Client: The target is a glyoxalase from Actinomycetes, possibly one domain of it: MTGFHHVEVWITNLEEAVNEWGWLLNRLGFILENSWEEGQSWAIGSAYLTLTTSPNTTATAHDRRRPGVNHLAFKAGSPTSVDSIMSDAPVHGWRPLYHDRYPHAGGQDHYAGWLENTAGFKAEVVAEQVPHTREFLS

My starting antibody Fv is: VH: QVQLQQSGSEMARPGASVKLPCKASGDTSTNYLMHWVKQRHGHGPEWIGNILPSQGYTNYAEKFKNKVTLTVDRSSRTVYMHLSRLTSEDSAVYYCTRQGPNGAMAYWGQGTSLTVSS VL: DILMTQTPLSLPVSLGDQASISCRSSQNLLRSRGKTFLEWYLQRPGQSPKLLIYKASNRASGVPDRFSGSGSGTDFTLKISRVEAEDLGIYYCFQSFSSPRTFGGGTKLEIK

A model of the two together, with the target as the first chain:
């Protein structure tokens, strides 16, 4: 089977990252597979996401506007699941982005929310179970 | 030095529920997984599941998902294993164990002996 | 589930002998960066299990150097260079590679 084997996310404050990313990943159905002094590994199917500090970082702050990875997008199930995650996110360190265009900031056929955590990482939660209700609403 | 304190013996009737404590002392970091292991008399150990005490996230072996619930009381630094709808098959020693920095189960409680009988 | 098969089931020895215990996993236990998620535990009579080896070949703190682990992929070995009385008990291999984590069936190290 092909696909992502894993994604490794370098962070600078483990306690904050574990609290913020851990909440989001758990809500998205990832299973915490391991936790150690420098990081955590979160599994989904055959792939995993690693959160870790690293002595090889060259900066103290993440800047998603530099060339590289701008954000990670996750399948979040139904539009109701997206709404629930977005409603709960602020008390877990995730600030909603593009509030005035929610849930269609990515286009009329795209039901999603965008979040920024306290370290400036951006995450997108995307509905994949979008029925043809748009025909009735428009 | 990390120490895990468990109760020595517990008795229960079939159909009842029981709540087994595991209290951590010494190095009380909450970023290491706490595991539970079942060992029936004369058998090898069997992994039940684990919990991350700092966040309460759990992972269970499939055969235990409808039998076991793990919870944490952060104020007392105690993890609890809840066993429900007890049968004689639940009679066993239950160990709690915590991971060390290397990710292996480095610290073990002395085990709680659960006896389920009429 | 990852099946862990140990051989032999019983290993009679005299004190001072070398001992060798084998463990085979039903799938590869290697993750990225060359780390193999295979552990060895000793359970002495009436006691909790004790970690001996982690990541296939690293001795845990306080474990004597007469214990060594080796192997990769699916085939692993625990060796004891000179068996002492305190080494008697049941040895378990264990995979921490994926859920559910699983133990091998055990190898009893006992006096001839």
């Amino acid at each position: 089977m092909t696909g992502f084997h894993h994604v490794e996310v370098w962070i600078t404050n483990l306690e904050e990252a574990v609290n913020e990313w851990g909440w989001l990943l758990n809500r998205l159905g990832f299973i915490l597979e391991n936790s150690w002094e420098e990081g955590q590994s979160w599994a989904i199917g055959s792939a995993y996401l690693t959160l870790t500090t690293s002595p090889n970082t060259t900066a103290t702050a993440h800047d998603r506007r530099r060339p590289g990875v701008n954000h990670l997008a996750f399948k979040a199930g139904s539009p109701t699941s997206v709404d629930s995650i977005m409603s709960d996110a602020p008390v877990h360190g995730w600030r909603p982005l593009y509030h005035d265009r929610y849930p269609h900031a990515g286009g009329q056929d795209h039901y999603a929310g965008w979040l920024e955590n306290t370290a400036g990482f951006k995450a997108e939660v995307v509905a994949e179970q979008v029925p043809h209700t748009r025909e009735f609403l428009s | 030095q990390v120490q895990l304190q468990q109760s020595g013996s517990e008795m229960a009737r079939p159909g009842a529920s029981v709540k087994l404590p595991c209290k951590a002392s010494g190095d009380t970091s909450t970023n290491y997984l706490m595991h539970w292991v079942k060992q029936r008399h004369g058998h090898g150990p069997e992994w039940i599941g684990n919990i991350l005490p700092s966040q309460g996230y759990t992972n269970y072996a499939e055969k235990f998902k409808n039998k076991v619930t793990l919870t944490v009381d952060r104020s007392s630094r105690t993890v609890y294993m809840h066993l429900s709808r007890l049968t004689s098959e639940d009679s066993a020693v239950y160990y709690c164990t915590r991971q060390g920095p290397n990710g292996a189960m480095a610290y073990w409680g002395q085990g709680t002996s659960l006896t389920v009988s009429s | 589930d990852i099946l862990m098969t140990q051989t032999p089931l019983s290993l009679p020895v005299s004190l001072g002998d070398q001992a060798s215990i084998s463990c085979r996993s039903s799938q590869n236990l290697l993750r990225s960066r060359g780390k193999t998620f295979l552990e060895w535990y000793l359970q002495r009579p009436g006691q909790s299990p004790k970690l001996l080896i982690y990541k296939a070949s690293n001795r845990a703190s306080g474990v004597p150097d007469r214990f060594s682990g080796s192997g990769s992929g699916t085939d692993f070995t625990l060796k004891i260079s000179r068996v002492e009385a305190e080494d008697l008990g049941i040895y378990y291999c264990f995979q921490s590679f994926s859920s559910p984590r699983t133990f091998g069936g055990g190898t009893k190290l006992e006096i001839k």

Where do they meet?

Consultant: Mainly along the target's Ile31–Ser35 strand and a helix carrying Asn19, Gly22, Trp23 and Asn26. All structures and outcomes here are computed predictions, untested by experiment. Numbering is sequential within each chain, and residues without a chain label are the target's.

Client: Heavy-chain Tyr57 hydrogen-bonds to the Gly22 and Trp23 backbone and rests against Gly22, Asn26 and Trp42. Light-chain Ser99 grazes Glu33. What about heavy-chain Y57D with light-chain S99A?

Consultant: The modelled interface deteriorates sharply, with no reliable placement of the antibody. Trading a ring for a small acid probably empties that patch, though the edits aren't separated.

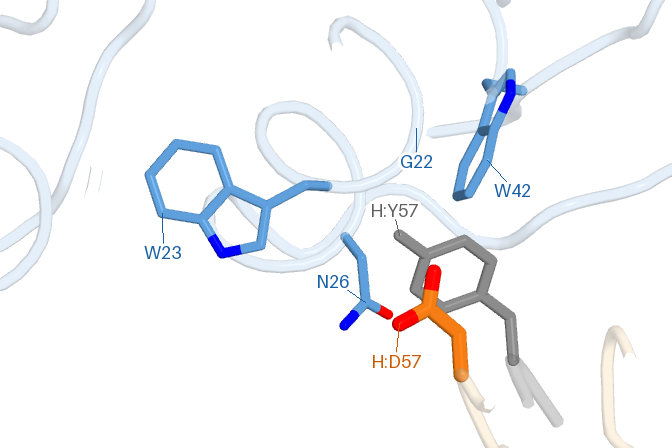
Heavy-chain Y57D beside Gly22, Trp23, Asn26 and Trp42, with the old side chain gray, the new orange and target residues blue. The close-ups each come from a single predicted structure, whose polar contacts are dashed; the description keeps to bonds found in a majority of the models.

Client: And heavy-chain N59K with light-chain R31L? The asparagine touches Ile31; the arginine salt-bridges Glu33 and lies against Tyr48.

Consultant: That is predicted to diminish binding. Lysine keeps Ile31, while leucine meets Asn34, Trp36, Ser41 and Tyr48. The extra packing may not repay the lost salt bridge.

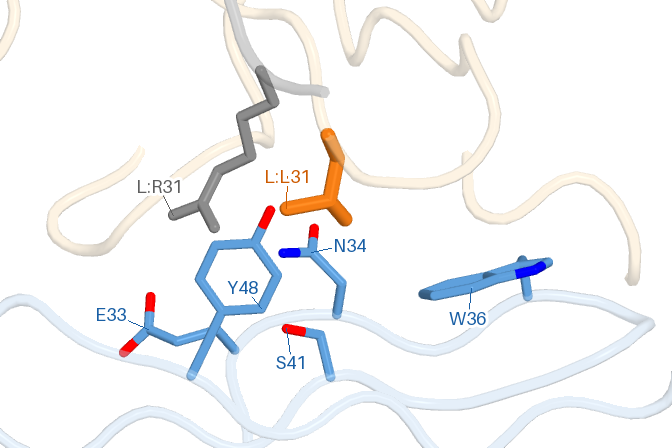
Light-chain R31L among Glu33, Asn34, Trp36, Ser41 and Tyr48.

Client: Heavy-chain Leu52 sits against Leu32. What of heavy-chain L52K and Y57R, also replacing the helix-facing tyrosine?

Consultant: A large predicted loss, without a dependable pose. Two positive charges probably suit this fairly nonpolar surface poorly.

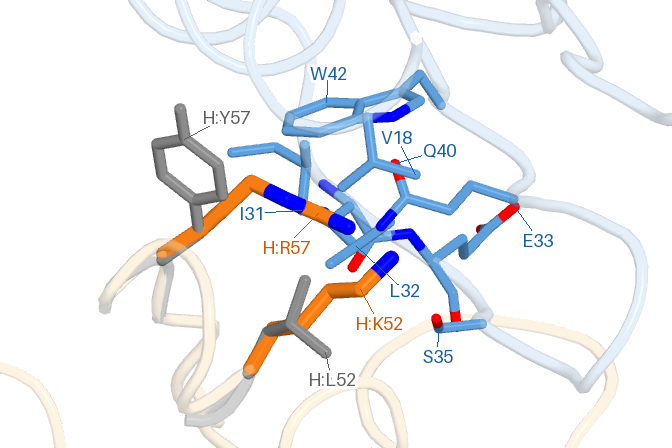
Heavy-chain Y57R and L52K, overlaid on the parent pose, near Ile31, Leu32 and Trp42.

Client: Suppose those positions take heavy-chain L52M and Y57R, plus light-chain F97I, where phenylalanine brushes Glu33?

Consultant: Predicted binding again falls steeply, and the pose is uncertain. Methionine stays nonpolar, so suspicion falls on the arginine, without isolating it.

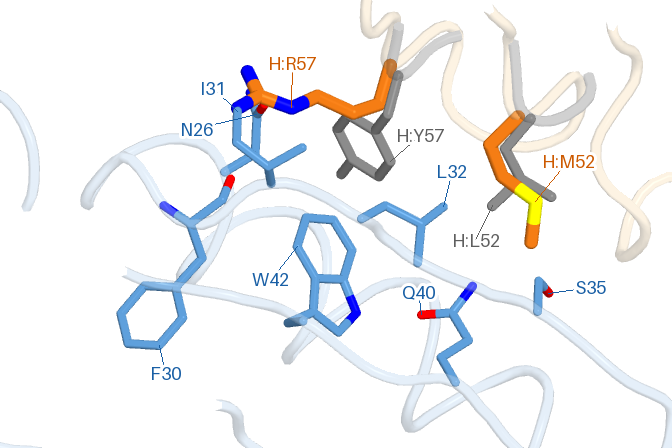
Heavy-chain Y57R and L52M, overlaid on the parent pose, near Asn26, Leu32 and Trp42.

Client: How about heavy-chain Q99N with light-chain R31F and S32Q? The glutamine bonds to Asn34 and the Ser35 backbone, the arginine pairs with Glu33, and the serine skims His6 and Tyr48.

Consultant: Predicted binding is essentially unchanged. The shorter asparagine loses its bonds, but phenylalanine contacts Trp36, Ser41 and Tyr48, and the new glutamine hydrogen-bonds to His6, Glu8 and Thr50. Gains and losses may cancel. The parent sequence stays.

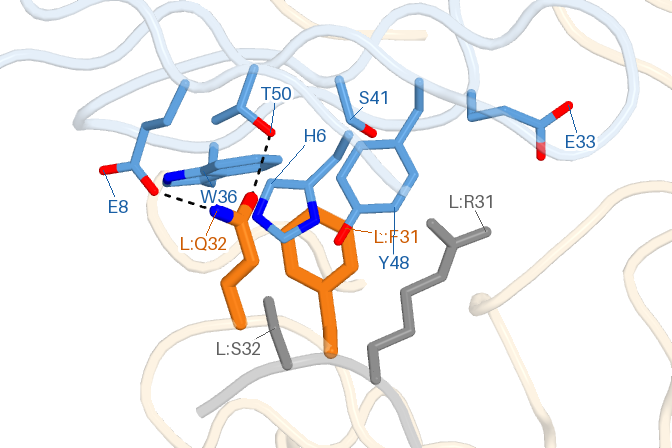
Light-chain S32Q and R31F with His6, Glu8, Trp36, Tyr48 and Thr50.

Client: What about heavy-chain Y57P and light-chain F97V, replacing the rings by the helix and Glu33, respectively?

Consultant: The modelled interface deteriorates, leaving no trustworthy pose. Proline probably cannot cover the surface that tyrosine does.

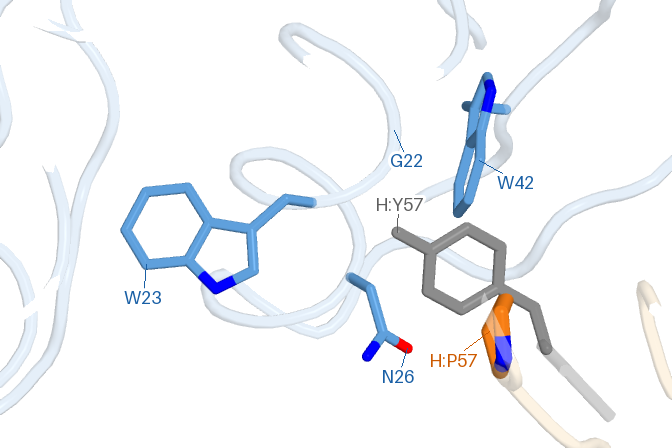
Heavy-chain Y57P beside Gly22, Trp23, Asn26 and Trp42.

Client: Heavy-chain Asn31 bonds through its backbone to Ser35. What if heavy-chain N31L accompanies Y57F at that same tyrosine?

Consultant: The pair is predicted to boost binding and enters the parent sequence. Leucine keeps the backbone bond and adds packing against Glu15 and Val18. Phenylalanine covers Gly22, Trp23, Asn26 and Trp42, suggesting the ring matters more than the hydroxyl. Either edit could supply the gain.

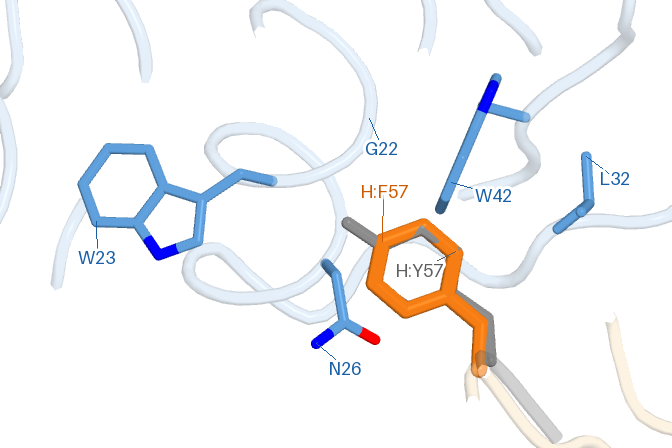
Heavy-chain Y57F beside Gly22, Trp23, Asn26 and Trp42.

Client: And light-chain R31Y with S99H? The arginine still salt-bridges Glu33, which the serine's backbone also bonds to.

Consultant: A predicted loss. Tyrosine bonds to Ser41 and touches Tyr48; histidine keeps the Glu33 bond and adds one to the Leu32 backbone. These may not compensate for removing arginine.

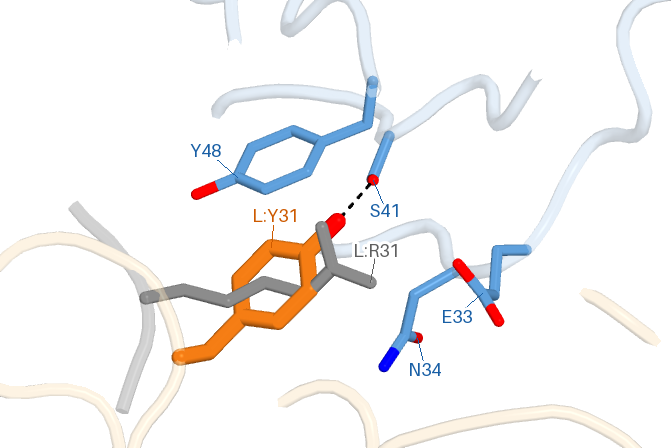
Light-chain R31Y near Glu33, Asn34, Ser41 and Tyr48.

Client: Heavy-chain Leu33 contacts Leu32, Asn34 and Ser35; light-chain Arg101 bonds to Asn34 and the Glu33 backbone. What do heavy-chain L33F and light-chain R101H do?

Consultant: The modelled interface holds about level, so neither is kept. Phenylalanine retains Leu32 and Ser35, while histidine hardly reaches Glu33. New hydrogen bonds elsewhere, including light-chain Arg31 to Asn34, may compensate.

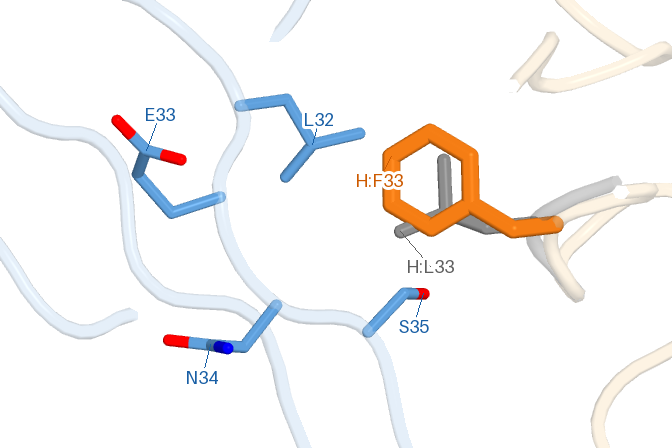
Heavy-chain L33F along Leu32, Glu33, Asn34 and Ser35.

Client: What about heavy-chain L33W at that leucine, with light-chain F97Q, where phenylalanine lightly touches Glu33 and Asn34?

Consultant: Predicted binding diminishes greatly, and no credible pose emerges. Tryptophan may be too bulky against the strand, or the lost phenylalanine may support its own loop.

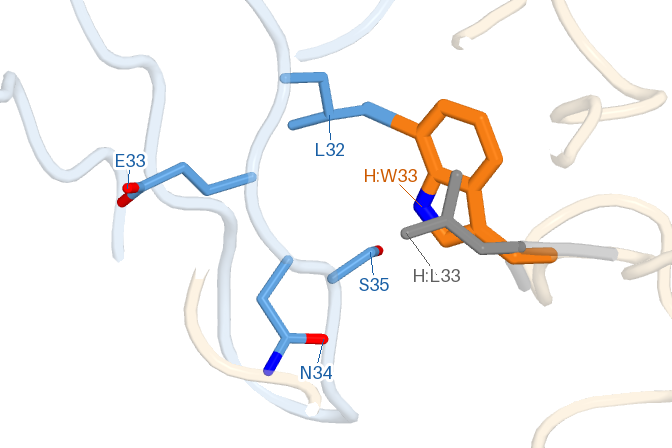
Heavy-chain L33W along Leu32, Glu33, Asn34 and Ser35.

Client: Heavy-chain Gly103 just reaches Ser35 and Trp36, and light-chain Ser32 rests on His6. How do heavy-chain G103N and light-chain S32N fare?

Consultant: The modelled interface improves, and both carry forward. Heavy-chain Asn103 lies against Asn34 and Ser35, bonding to the Ser35 backbone through both backbone and side chain. Light-chain Asn32 bonds to Thr50 and, through its backbone, Tyr48. Small amides seem to suit these strands' polar groups.

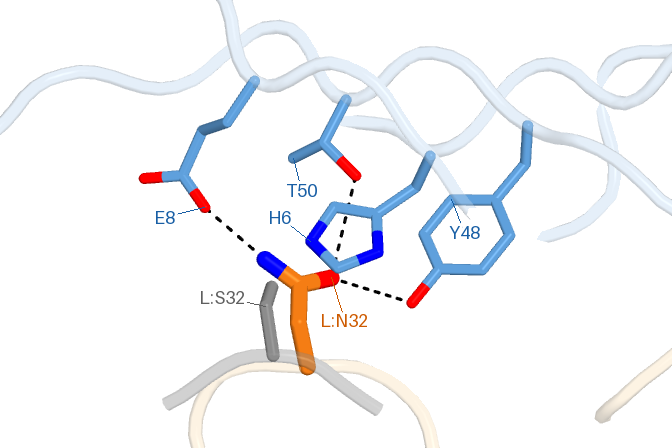
Light-chain S32N near His6, Glu8, Tyr48 and Thr50.

Client: And heavy-chain L33I with light-chain F37Y? That leucine now contacts only Leu32, and the phenylalanine meets Asn34.

Consultant: A large predicted loss, although both replacements keep those contacts and isoleucine adds Ser35. Local contacts don't explain it. Elsewhere, heavy-chain Pro101 and Asn103 lose backbone bonds to Glu37 and Ser35, perhaps reflecting a shifted CDR-H3 loop.

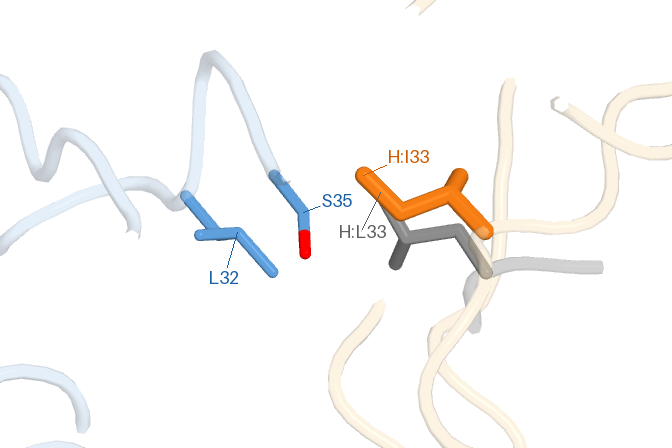
Heavy-chain L33I beside Leu32 and Ser35.

Client: What about heavy-chain T30H with light-chain R31L and K35T? The threonine has no steady contact, the arginine now bonds to Asn34 and touches Tyr48, and the lysine lies against Trp36.

Consultant: This variant is predicted to diminish binding. Leucine keeps only Tyr48, and neither histidine nor the new threonine holds a contact. Losing the Asn34 bond and Trp36 packing plausibly contributes.

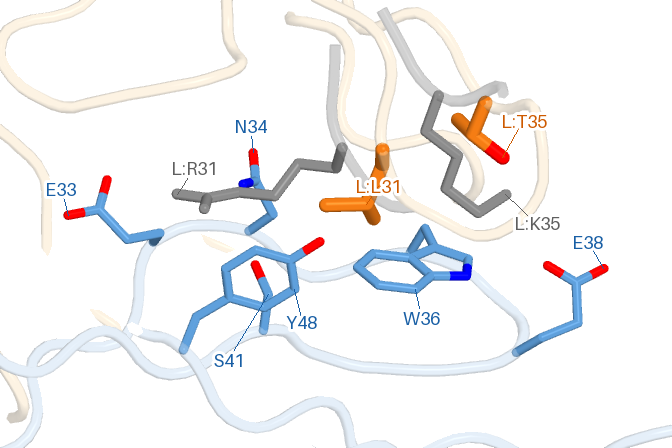
Light-chain R31L and K35T near Asn34, Trp36 and Tyr48.

Client: And heavy-chain G100D and P101K with light-chain R33A? The glycine lacks a stable contact, the proline pairs backbones with Glu37, and the arginine salt-bridges Glu8.

Consultant: A predicted gain, so all three join the parent sequence. Lysine keeps the backbone bond and adds packing and a salt bridge with Glu37. Aspartate only grazes Ser35, alanine gives up Glu8, and heavy-chain Thr30 gains a bond to Glu15. The new charge pair is a plausible cause, though it isn't isolated.

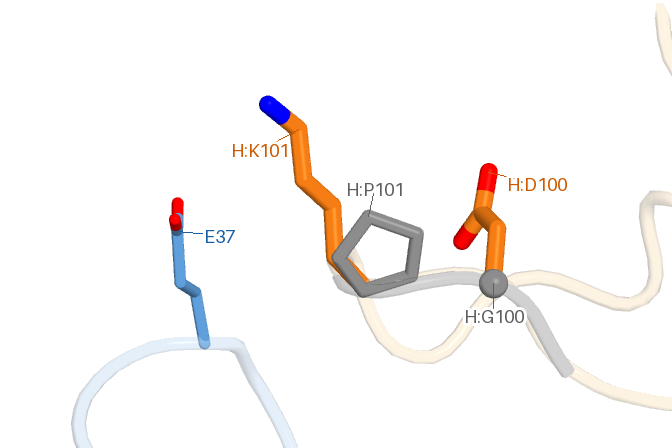
Heavy-chain P101K and G100D beside Glu37.

Client: What of heavy-chain Q55L with light-chain S98D and S99A? The glutamine bonds to Asn19. Light-chain Ser98 brushes Glu33, which light-chain Ser99 holds through backbone and side chain.

Consultant: The modelled interface deteriorates badly. Leucine loses the Asn19 bond, alanine keeps only the backbone bond, and aspartate sits close to Glu33. Charge repulsion probably compounds the missing hydrogen bonds.

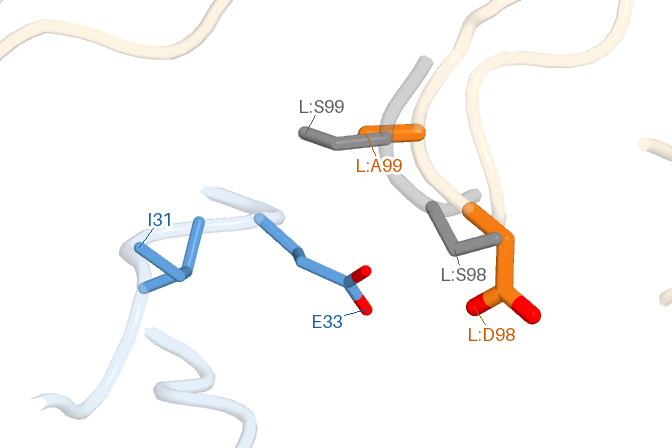
Light-chain S99A and S98D near Ile31 and Glu33.

Client: Which design comes out best?

Consultant: The one carrying heavy-chain N31L, Y57F, G100D, P101K and G103N, with light-chain S32N and R33A. Its interface is confidently modelled, with a large predicted gain over the start: VH: QVQLQQSGSEMARPGASVKLPCKASGDTSTLYLMHWVKQRHGHGPEWIGNILPSQGFTNYAEKFKNKVTLTVDRSSRTVYMHLSRLTSEDSAVYYCTRQDKNNAMAYWGQGTSLTVSS VL: DILMTQTPLSLPVSLGDQASISCRSSQNLLRNAGKTFLEWYLQRPGQSPKLLIYKASNRASGVPDRFSGSGSGTDFTLKISRVEAEDLGIYYCFQSFSSPRTFGGGTKLEIK

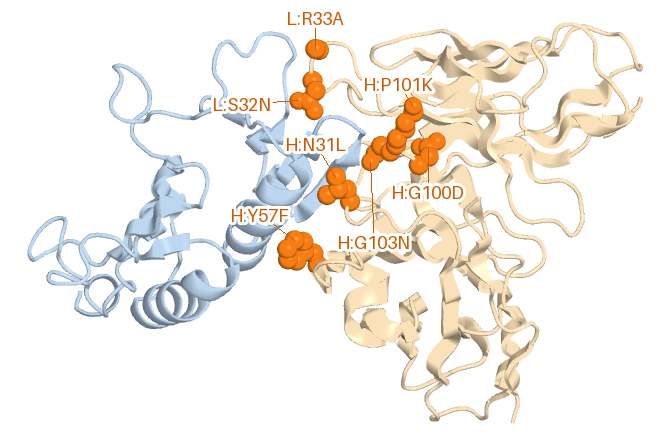
The final complex, with the target pale blue, the binder pale orange and changed side chains as orange spheres.

Client: So what does this target want from a binder?

Consultant: Since edits come in groups, single-position preferences are inferences. At the helix, the predictions favor nonpolar packing from heavy-chain Leu31 and Phe57, with heavy-chain Gln55 bonding to Asn19. They favor retaining heavy-chain Leu33 and Leu52 against Leu32.

Along Glu33–Ser35, they favor hydrogen-bonding side chains: heavy-chain Gln99 and Asn103, and light-chain Arg31 and Ser99. Heavy-chain Lys101 supplies a positive charge for Glu37, while light-chain Asn32 bonds to Ser41 and Thr50, and light-chain Lys35 and Phe37 cover Trp36.

They disfavor variants with a nonaromatic residue at heavy-chain 57, tryptophan or isoleucine at heavy-chain 33, leucine or tyrosine at light-chain 31, or an acid beside Glu33.